Antibody substitutions against Vibrio ThiS

The target is the sulfur carrier protein ThiS from Vibrio: MNIMVNEEVVLLDGVTSVSGLLTQLEIEINNIAITVNHTIVPHSCWDEFEINSGDQISLFQAIAGG

The starting antibody Fv, numbered sequentially along each chain, is: VH: QVQLQESGPGLVKPSETLSLTCTVSGGSSSGVVYLDGWIRQPPGKGLEWIGSILAGEITFYNPSLKSRVTISVDTSKNQFSLKMNSMTAADTAVYYCARGDLKPAKSLRLVEGPGFEYWGQGTLVTVSS VL: QSALTQPPSVSGAPGQRVAISCTGSSANIGSGYGVHWYQQLPRTAPKLLIYGNSNRPSGVPDRFSGSQSGTSASLVITGLQPEDEADYFCQSDDTSEDMAVFGTGTKVTVL

All structures and effects on binding described here are computed by a model rather than measured.

Would heavy Gly31 to Thr, Ser52 to Met and Lys106 to Leu together be a gain or a loss for binding?

Prediction: Neither one, so the starting design remains the current lead. In CDR-H2, Met52 trades the serine's hydrogen bond to the backbone of target Ala64 for packing against target Ile63. Thr31 in CDR-H1 has no lasting contact, and Leu106 in CDR-H3 only grazes target Asn6 and Glu7. The pose shifts, and the contacts it gains may offset those it loses.

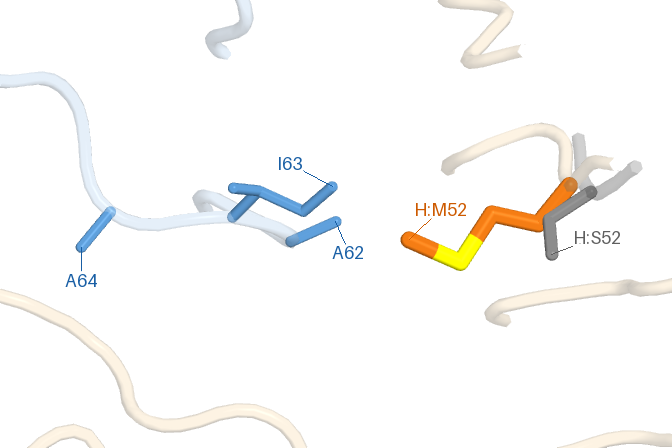
Heavy Ser52 to Met is shown with the old side chain in gray, the new one in orange, and target Ala62, Ile63 and Ala64 in blue. Only one of the repeated predictions is pictured each time, with dashes for its possible hydrogen bonds; the discussion ignores those that don't recur across predictions.

Is the heavy Leu35 to Ile mutant worse at binding than the current lead?

Prediction: No, they are comparable, and the substitution is not kept. This CDR-H1 residue lies against the target's C-terminal tail. Leucine meets target Ile63, Ala64 and Gly65, whereas isoleucine meets Ala64 and Gly66. The two are hydrophobic and equal in size, so the swap probably just redistributes the packing.

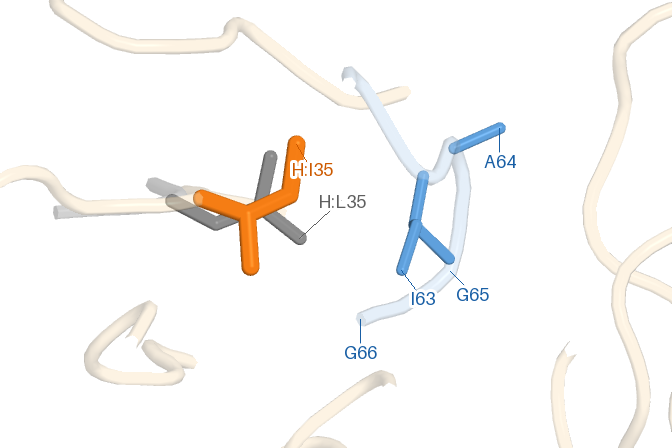
Heavy Leu35 to Ile is shown beside target Ile63, Ala64, Gly65 and Gly66.

Do heavy Val33 to Trp, Leu35 to Ile and Leu54 to Phe give better affinity than the current lead has?

Prediction: Yes, better affinity, and this mutant becomes the current lead. In CDR-H1, heavy Val33 reaches only target Phe60, but tryptophan spreads across target Ala33, Ile34, Thr35, Ser58 and Phe60, on neighbouring strands. In CDR-H2, heavy Phe54 keeps the leucine's contacts with target Ala33 and Ala62 and adds Ile63. Heavy Ile35 stays on the tail.

Broad rings suit this largely nonpolar surface, and the extra burial plausibly outweighs the hydrogen bonds that the backbone of heavy Ala105 loses to target Asn6 and Leu59. Since Ile35 alone makes little difference, the aromatics are the likelier cause, though their shares cannot be separated.

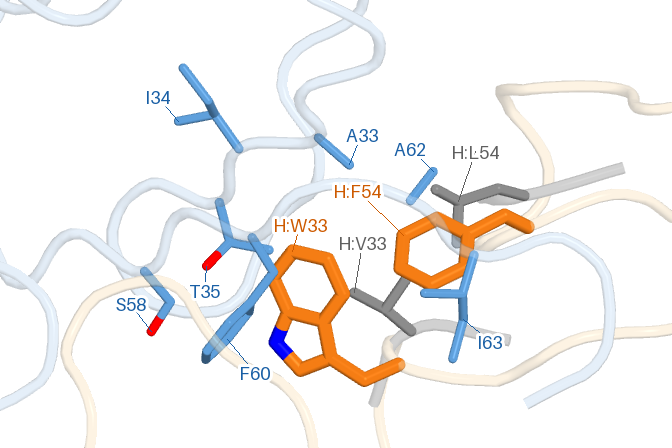
Heavy Val33 to Trp and Leu54 to Phe are shown with target Ala33, Ile34, Thr35, Ser58, Phe60, Ala62 and Ile63.

Is binding enhanced by heavy Phe60 to Trp?

Prediction: No, it is diminished, and the phenylalanine stays. Either ring at this CDR-H2 position rests on target Asn31, Ala62, Ile63 and Ala64, so the larger one finds no new partner. Nearby contacts rearrange, with heavy Phe54 losing target Ile63 and heavy Trp33 exchanging target Ser58 for Ile40. The added bulk may unsettle a site that is already filled.

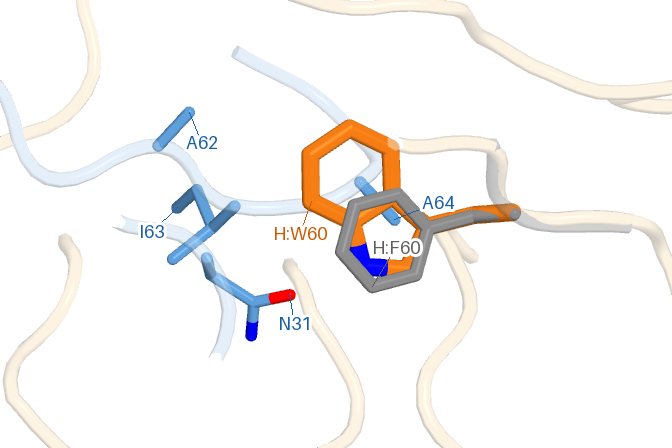
Heavy Phe60 to Trp is shown near target Asn31, Ala62, Ile63 and Ala64, with the old binder laid onto the new pose.

Would heavy Ser52 to Lys, combined with light Asp98 to Leu and light Ala100 to Gly, be a gain or a loss?

Prediction: A large loss, and none is retained. In the current lead, heavy Ser52 hydrogen-bonds to the backbone of target Ala64, while the two CDR-L3 residues sit at the fringe of the tail. The mutant cannot be placed reliably on the target, so its contacts are unknown. A long, charged lysine could be hard to accommodate beside the tail, but any of the substitutions might be responsible.

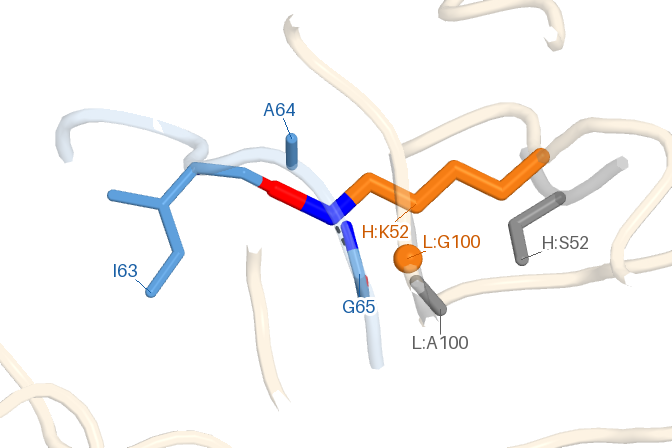
Heavy Ser52 to Lys and light Ala100 to Gly are shown with target Ile63, Ala64 and Gly65.

Is the mutant with only light Asp98 to Leu worse at binding than the current lead?

Prediction: Yes, much worse, so the aspartate stays. Both side chains merely brush target Asn31 and Ala64, and the contacts do not explain so large a drop. Aspartate may support the shape of CDR-L3 or simply suit an exposed position better. This substitution could account for much of the preceding loss, which leaves the effects of heavy Lys52 and light Gly100 unresolved.

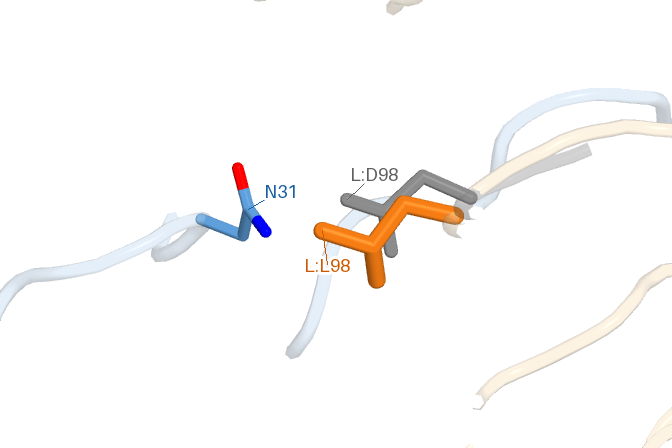
Light Asp98 to Leu is shown near target Asn31.

Do heavy Phe54 to Ile, Phe60 to Leu and Leu110 to Glu give this antibody better affinity?

Prediction: No, far poorer affinity, and the current lead is unchanged. Both CDR-H2 rings give way to smaller aliphatic groups. Heavy Ile54 retains target Ala62 but loses Ala33 and Ile63, while heavy Leu60 retains target Ala64 but loses Asn31, Ala62 and Ile63. In CDR-H3, Glu110 gives up the leucine's faint contact with target Phe60. Thinner packing around the start of the tail is a reasonable explanation, although no single substitution can be blamed.

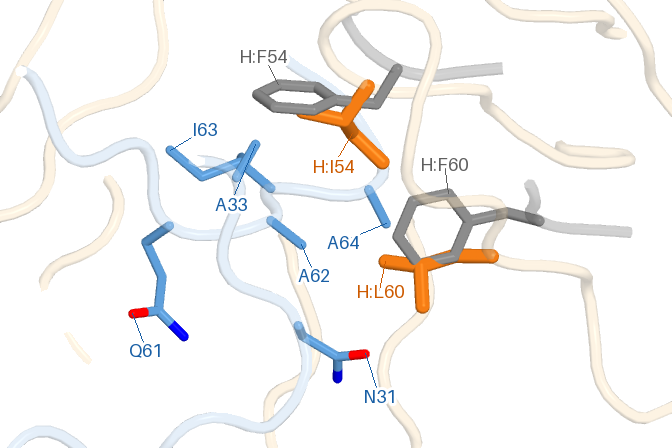
Heavy Phe60 to Leu and Phe54 to Ile are shown with target Asn31, Ala33, Gln61, Ala62, Ile63 and Ala64.

Is binding enhanced by heavy Ile35 to Trp, Phe54 to Trp and Leu102 to Val?

Prediction: No, it is diminished, and the mutant is set aside. Heavy Trp54 loses target Ala33 but adds Phe60, Gly66 and a hydrogen bond to the Ile63 backbone. Heavy Trp35 touches target Gly66 in place of Ala64 and Gly65, and Val102 in CDR-H3 loses a marginal contact with target Ile63. Heavy Phe116 and light His36 also stop packing against the terminal glycines. The tryptophans together may crowd the space that holds the tail, despite the new hydrogen bond.

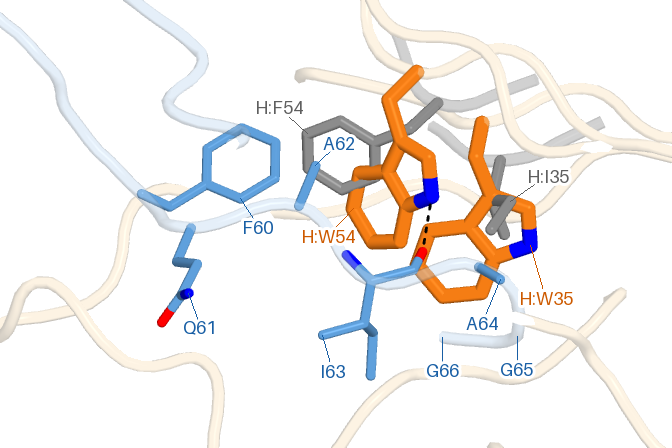
Heavy Phe54 to Trp and Ile35 to Trp are shown along target Phe60 through Gly66.

Would heavy Gly31 to Ser, Leu102 to Val and Leu108 to Tyr be a gain or a loss?

Prediction: A gain, and all are carried into the new current lead. In CDR-H3, Leu108 only skims target Asn6, Leu59 and Phe60. Tyrosine instead settles against target Ile27, Ile29, Ile32 and Leu59, a hydrophobic patch well suited to a ring, and its backbone hydrogen-bonds to that of target Gln61. Nearby, heavy Lys106 gains contact with target Glu8 and a hydrogen bond from its backbone to target Asn6. Heavy Ser31 and Val102 have no persistent target contact, so Tyr108 is the likeliest contributor, though it is not tested alone.

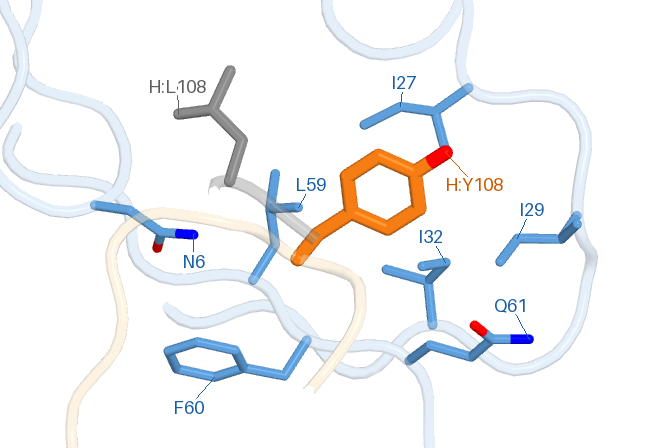
Heavy Leu108 to Tyr is shown with target Asn6, Ile27, Ile29, Ile32, Leu59, Phe60 and Gln61, with the old binder laid onto the new pose.

Is the light Ala100 to Met mutant worse at binding than the current lead?

Prediction: Yes, far worse, and the alanine stays. Methionine turns a glancing CDR-L3 contact with target Ala64 and Gly65 into full packing. However, heavy Ile35 and Phe54 both lose target Ile63 and pick up Gly66. This suggests that the longer side chain nudges the tail out of its preferred seat, so added contact need not mean a better fit.

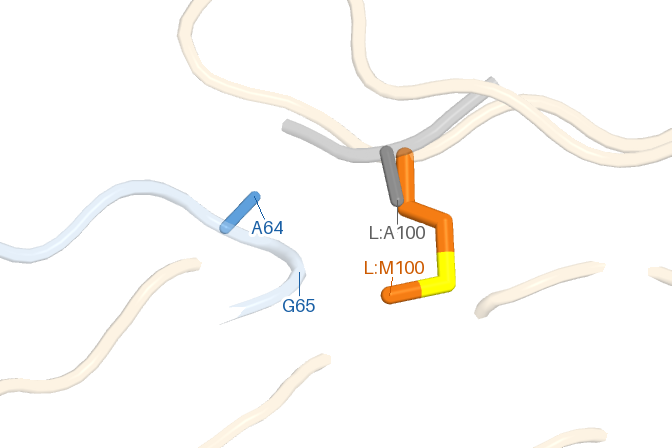
Light Ala100 to Met is shown against target Ala64 and Gly65.

Do heavy Glu57 to Asp, heavy Gly115 to Leu and light Tyr33 to Lys yield better affinity?

Prediction: No, much poorer affinity, and all are dropped. In the current lead, heavy Glu57 in CDR-H2 lies against target Ile40 and Pro42, heavy Gly115 in CDR-H3 forms a backbone hydrogen bond with target Gly66, and light Tyr33 in CDR-L1 covers target Ile63. The mutant has no dependable bound structure. Aspartate shortens the reach, leucine could obstruct a close backbone approach, and lysine puts charge beside a hydrophobic residue, but these remain untested possibilities.

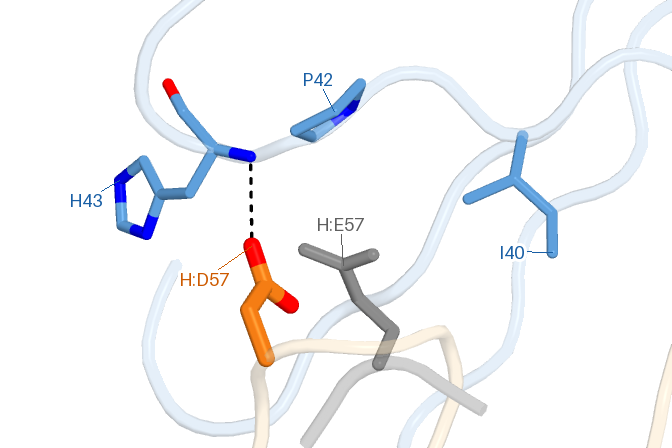
Heavy Glu57 to Asp is shown with target Ile40, Pro42 and His43.

Is binding enhanced by heavy Phe116 to Leu?

Prediction: Yes, it is enhanced, and this mutant takes over as the current lead. At the base of CDR-H3, phenylalanine presses on target Gly65, whereas leucine scarcely reaches it. Meanwhile heavy Ile35 gains target Gly66, heavy Phe54 trades target Gln61 for Phe60, and heavy Tyr108 trades packing on target Ile29 for a hydrogen bond to the Glu28 backbone. The benefit appears indirect, perhaps because the smaller residue lets the tail and loops settle.

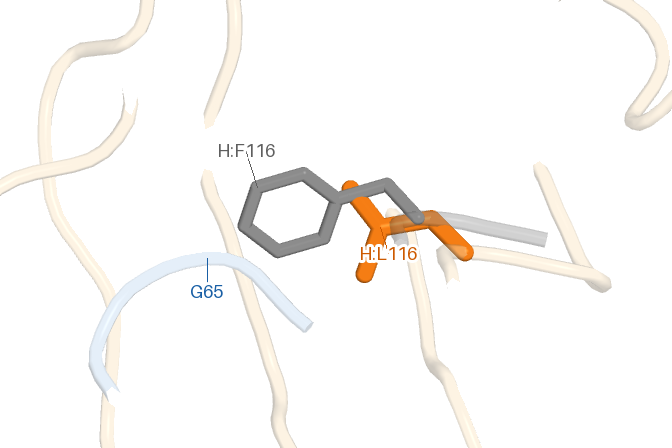
Heavy Phe116 to Leu is shown beside target Gly65.

Would heavy Glu57 to Arg be a gain or a loss?

Prediction: A large loss, so the glutamate stays. Both side chains lie against target Ile40, and farther away heavy Tyr108 loses its hydrogen bond to target Glu28. These small changes hardly explain the size of the effect. The reversed charge or greater bulk may suit this loop of the target poorly, even though ThiS is acidic overall.

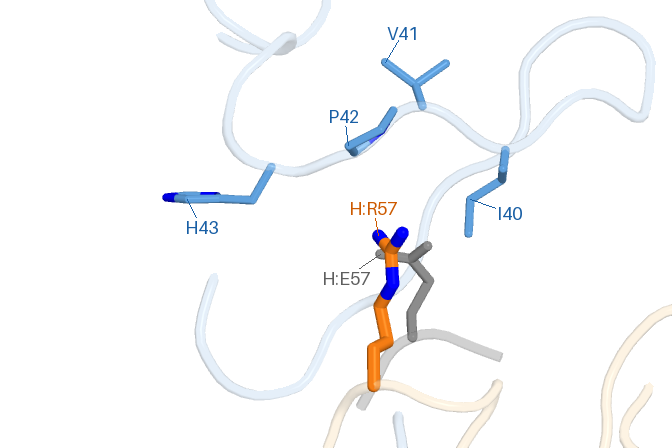
Heavy Glu57 to Arg is shown near target Ile40, Val41, Pro42 and His43.

Is the heavy Trp33 to Ile mutant worse at binding than the current lead?

Prediction: Yes, worse, and the tryptophan is retained. Isoleucine keeps target Thr35 and Phe60 and adds Ile40, but gives up Ala33, Ile34, Ser58 and Leu59. Heavy Lys106 also loses its hold on target Asn6 and Glu8, and new contacts between heavy Glu57 and target His43 evidently do not compensate. This single substitution supports the idea that a broad ring is valuable across these strands.

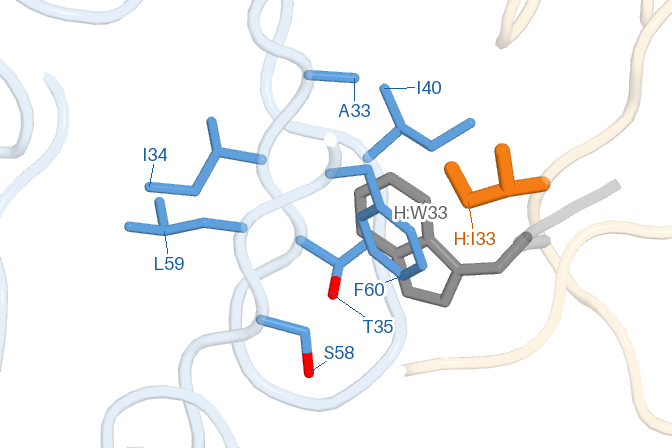
Heavy Trp33 to Ile is shown with target Ala33, Ile34, Thr35, Ile40, Ser58, Leu59 and Phe60.

Does light Tyr33 to Phe give better affinity than the current lead has?

Prediction: No, about equal affinity, and the tyrosine stays. Either CDR-L1 ring lies against target Ile63, so the hydroxyl appears to add little in this design.

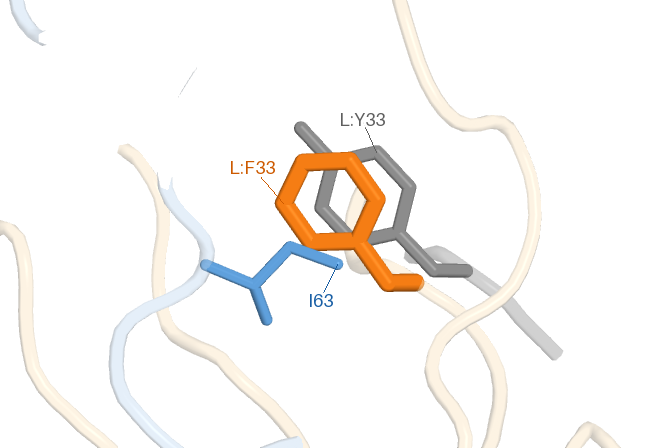
Light Tyr33 to Phe is shown beside target Ile63.

The best design overall is the current lead, which carries heavy Gly31 to Ser, Val33 to Trp, Leu35 to Ile, Leu54 to Phe, Leu102 to Val, Leu108 to Tyr and Phe116 to Leu. It is predicted to bind far better than the starting design, with a confidently modelled interface.

Its sequence is: VH: QVQLQESGPGLVKPSETLSLTCTVSGGSSSSVWYIDGWIRQPPGKGLEWIGSIFAGEITFYNPSLKSRVTISVDTSKNQFSLKMNSMTAADTAVYYCARGDVKPAKSYRLVEGPGLEYWGQGTLVTVSS VL: QSALTQPPSVSGAPGQRVAISCTGSSANIGSGYGVHWYQQLPRTAPKLLIYGNSNRPSGVPDRFSGSQSGTSASLVITGLQPEDEADYFCQSDDTSEDMAVFGTGTKVTVL

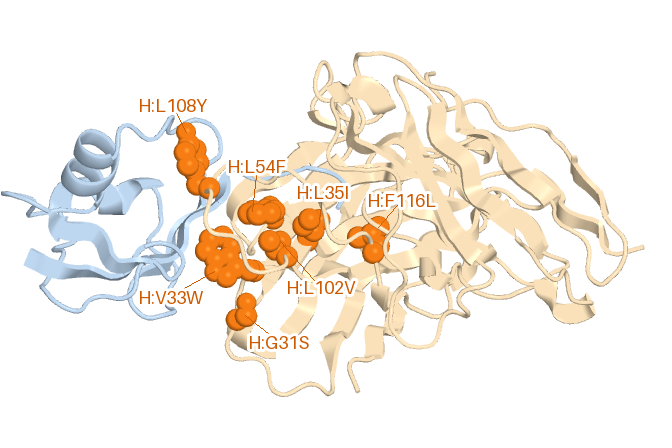
The whole final complex is shown with the target in pale blue, the binder in pale orange, and the side chains that differ from the start as orange spheres.

Against ThiS, the predictions favor aromatic side chains on the target's hydrophobic surfaces. Tryptophan at heavy 33 spans the strands, phenylalanines at heavy 54 and 60 cover target Ala62 and Ile63, and tyrosine at heavy 108 meets target Ile27, Ile32 and Leu59. The evidence is most direct for heavy 33 and 60, which are each varied alone. At light 33, tyrosine and phenylalanine serve about equally.

Around the target's tail, the predictions favor modest size: leucine or isoleucine at heavy 35, leucine at heavy 116 and alanine at light 100. The best design holds the backbone of target Ala64 to Gly66 through hydrogen bonds from heavy Ser52 and Gly115 and light His36, Gln91 and Asp93, none of which is varied alone. At the edge, heavy Lys106 and Arg109 form modelled salt bridges with target Glu8 and Glu28.

The predictions argue against adding bulk beside the tail, as with tryptophan at heavy 60 or methionine at light 100, and against shrinking heavy Trp33. They also favor keeping heavy Glu57 over arginine and light Asp98 over leucine, although both acidic residues make little direct contact with the target.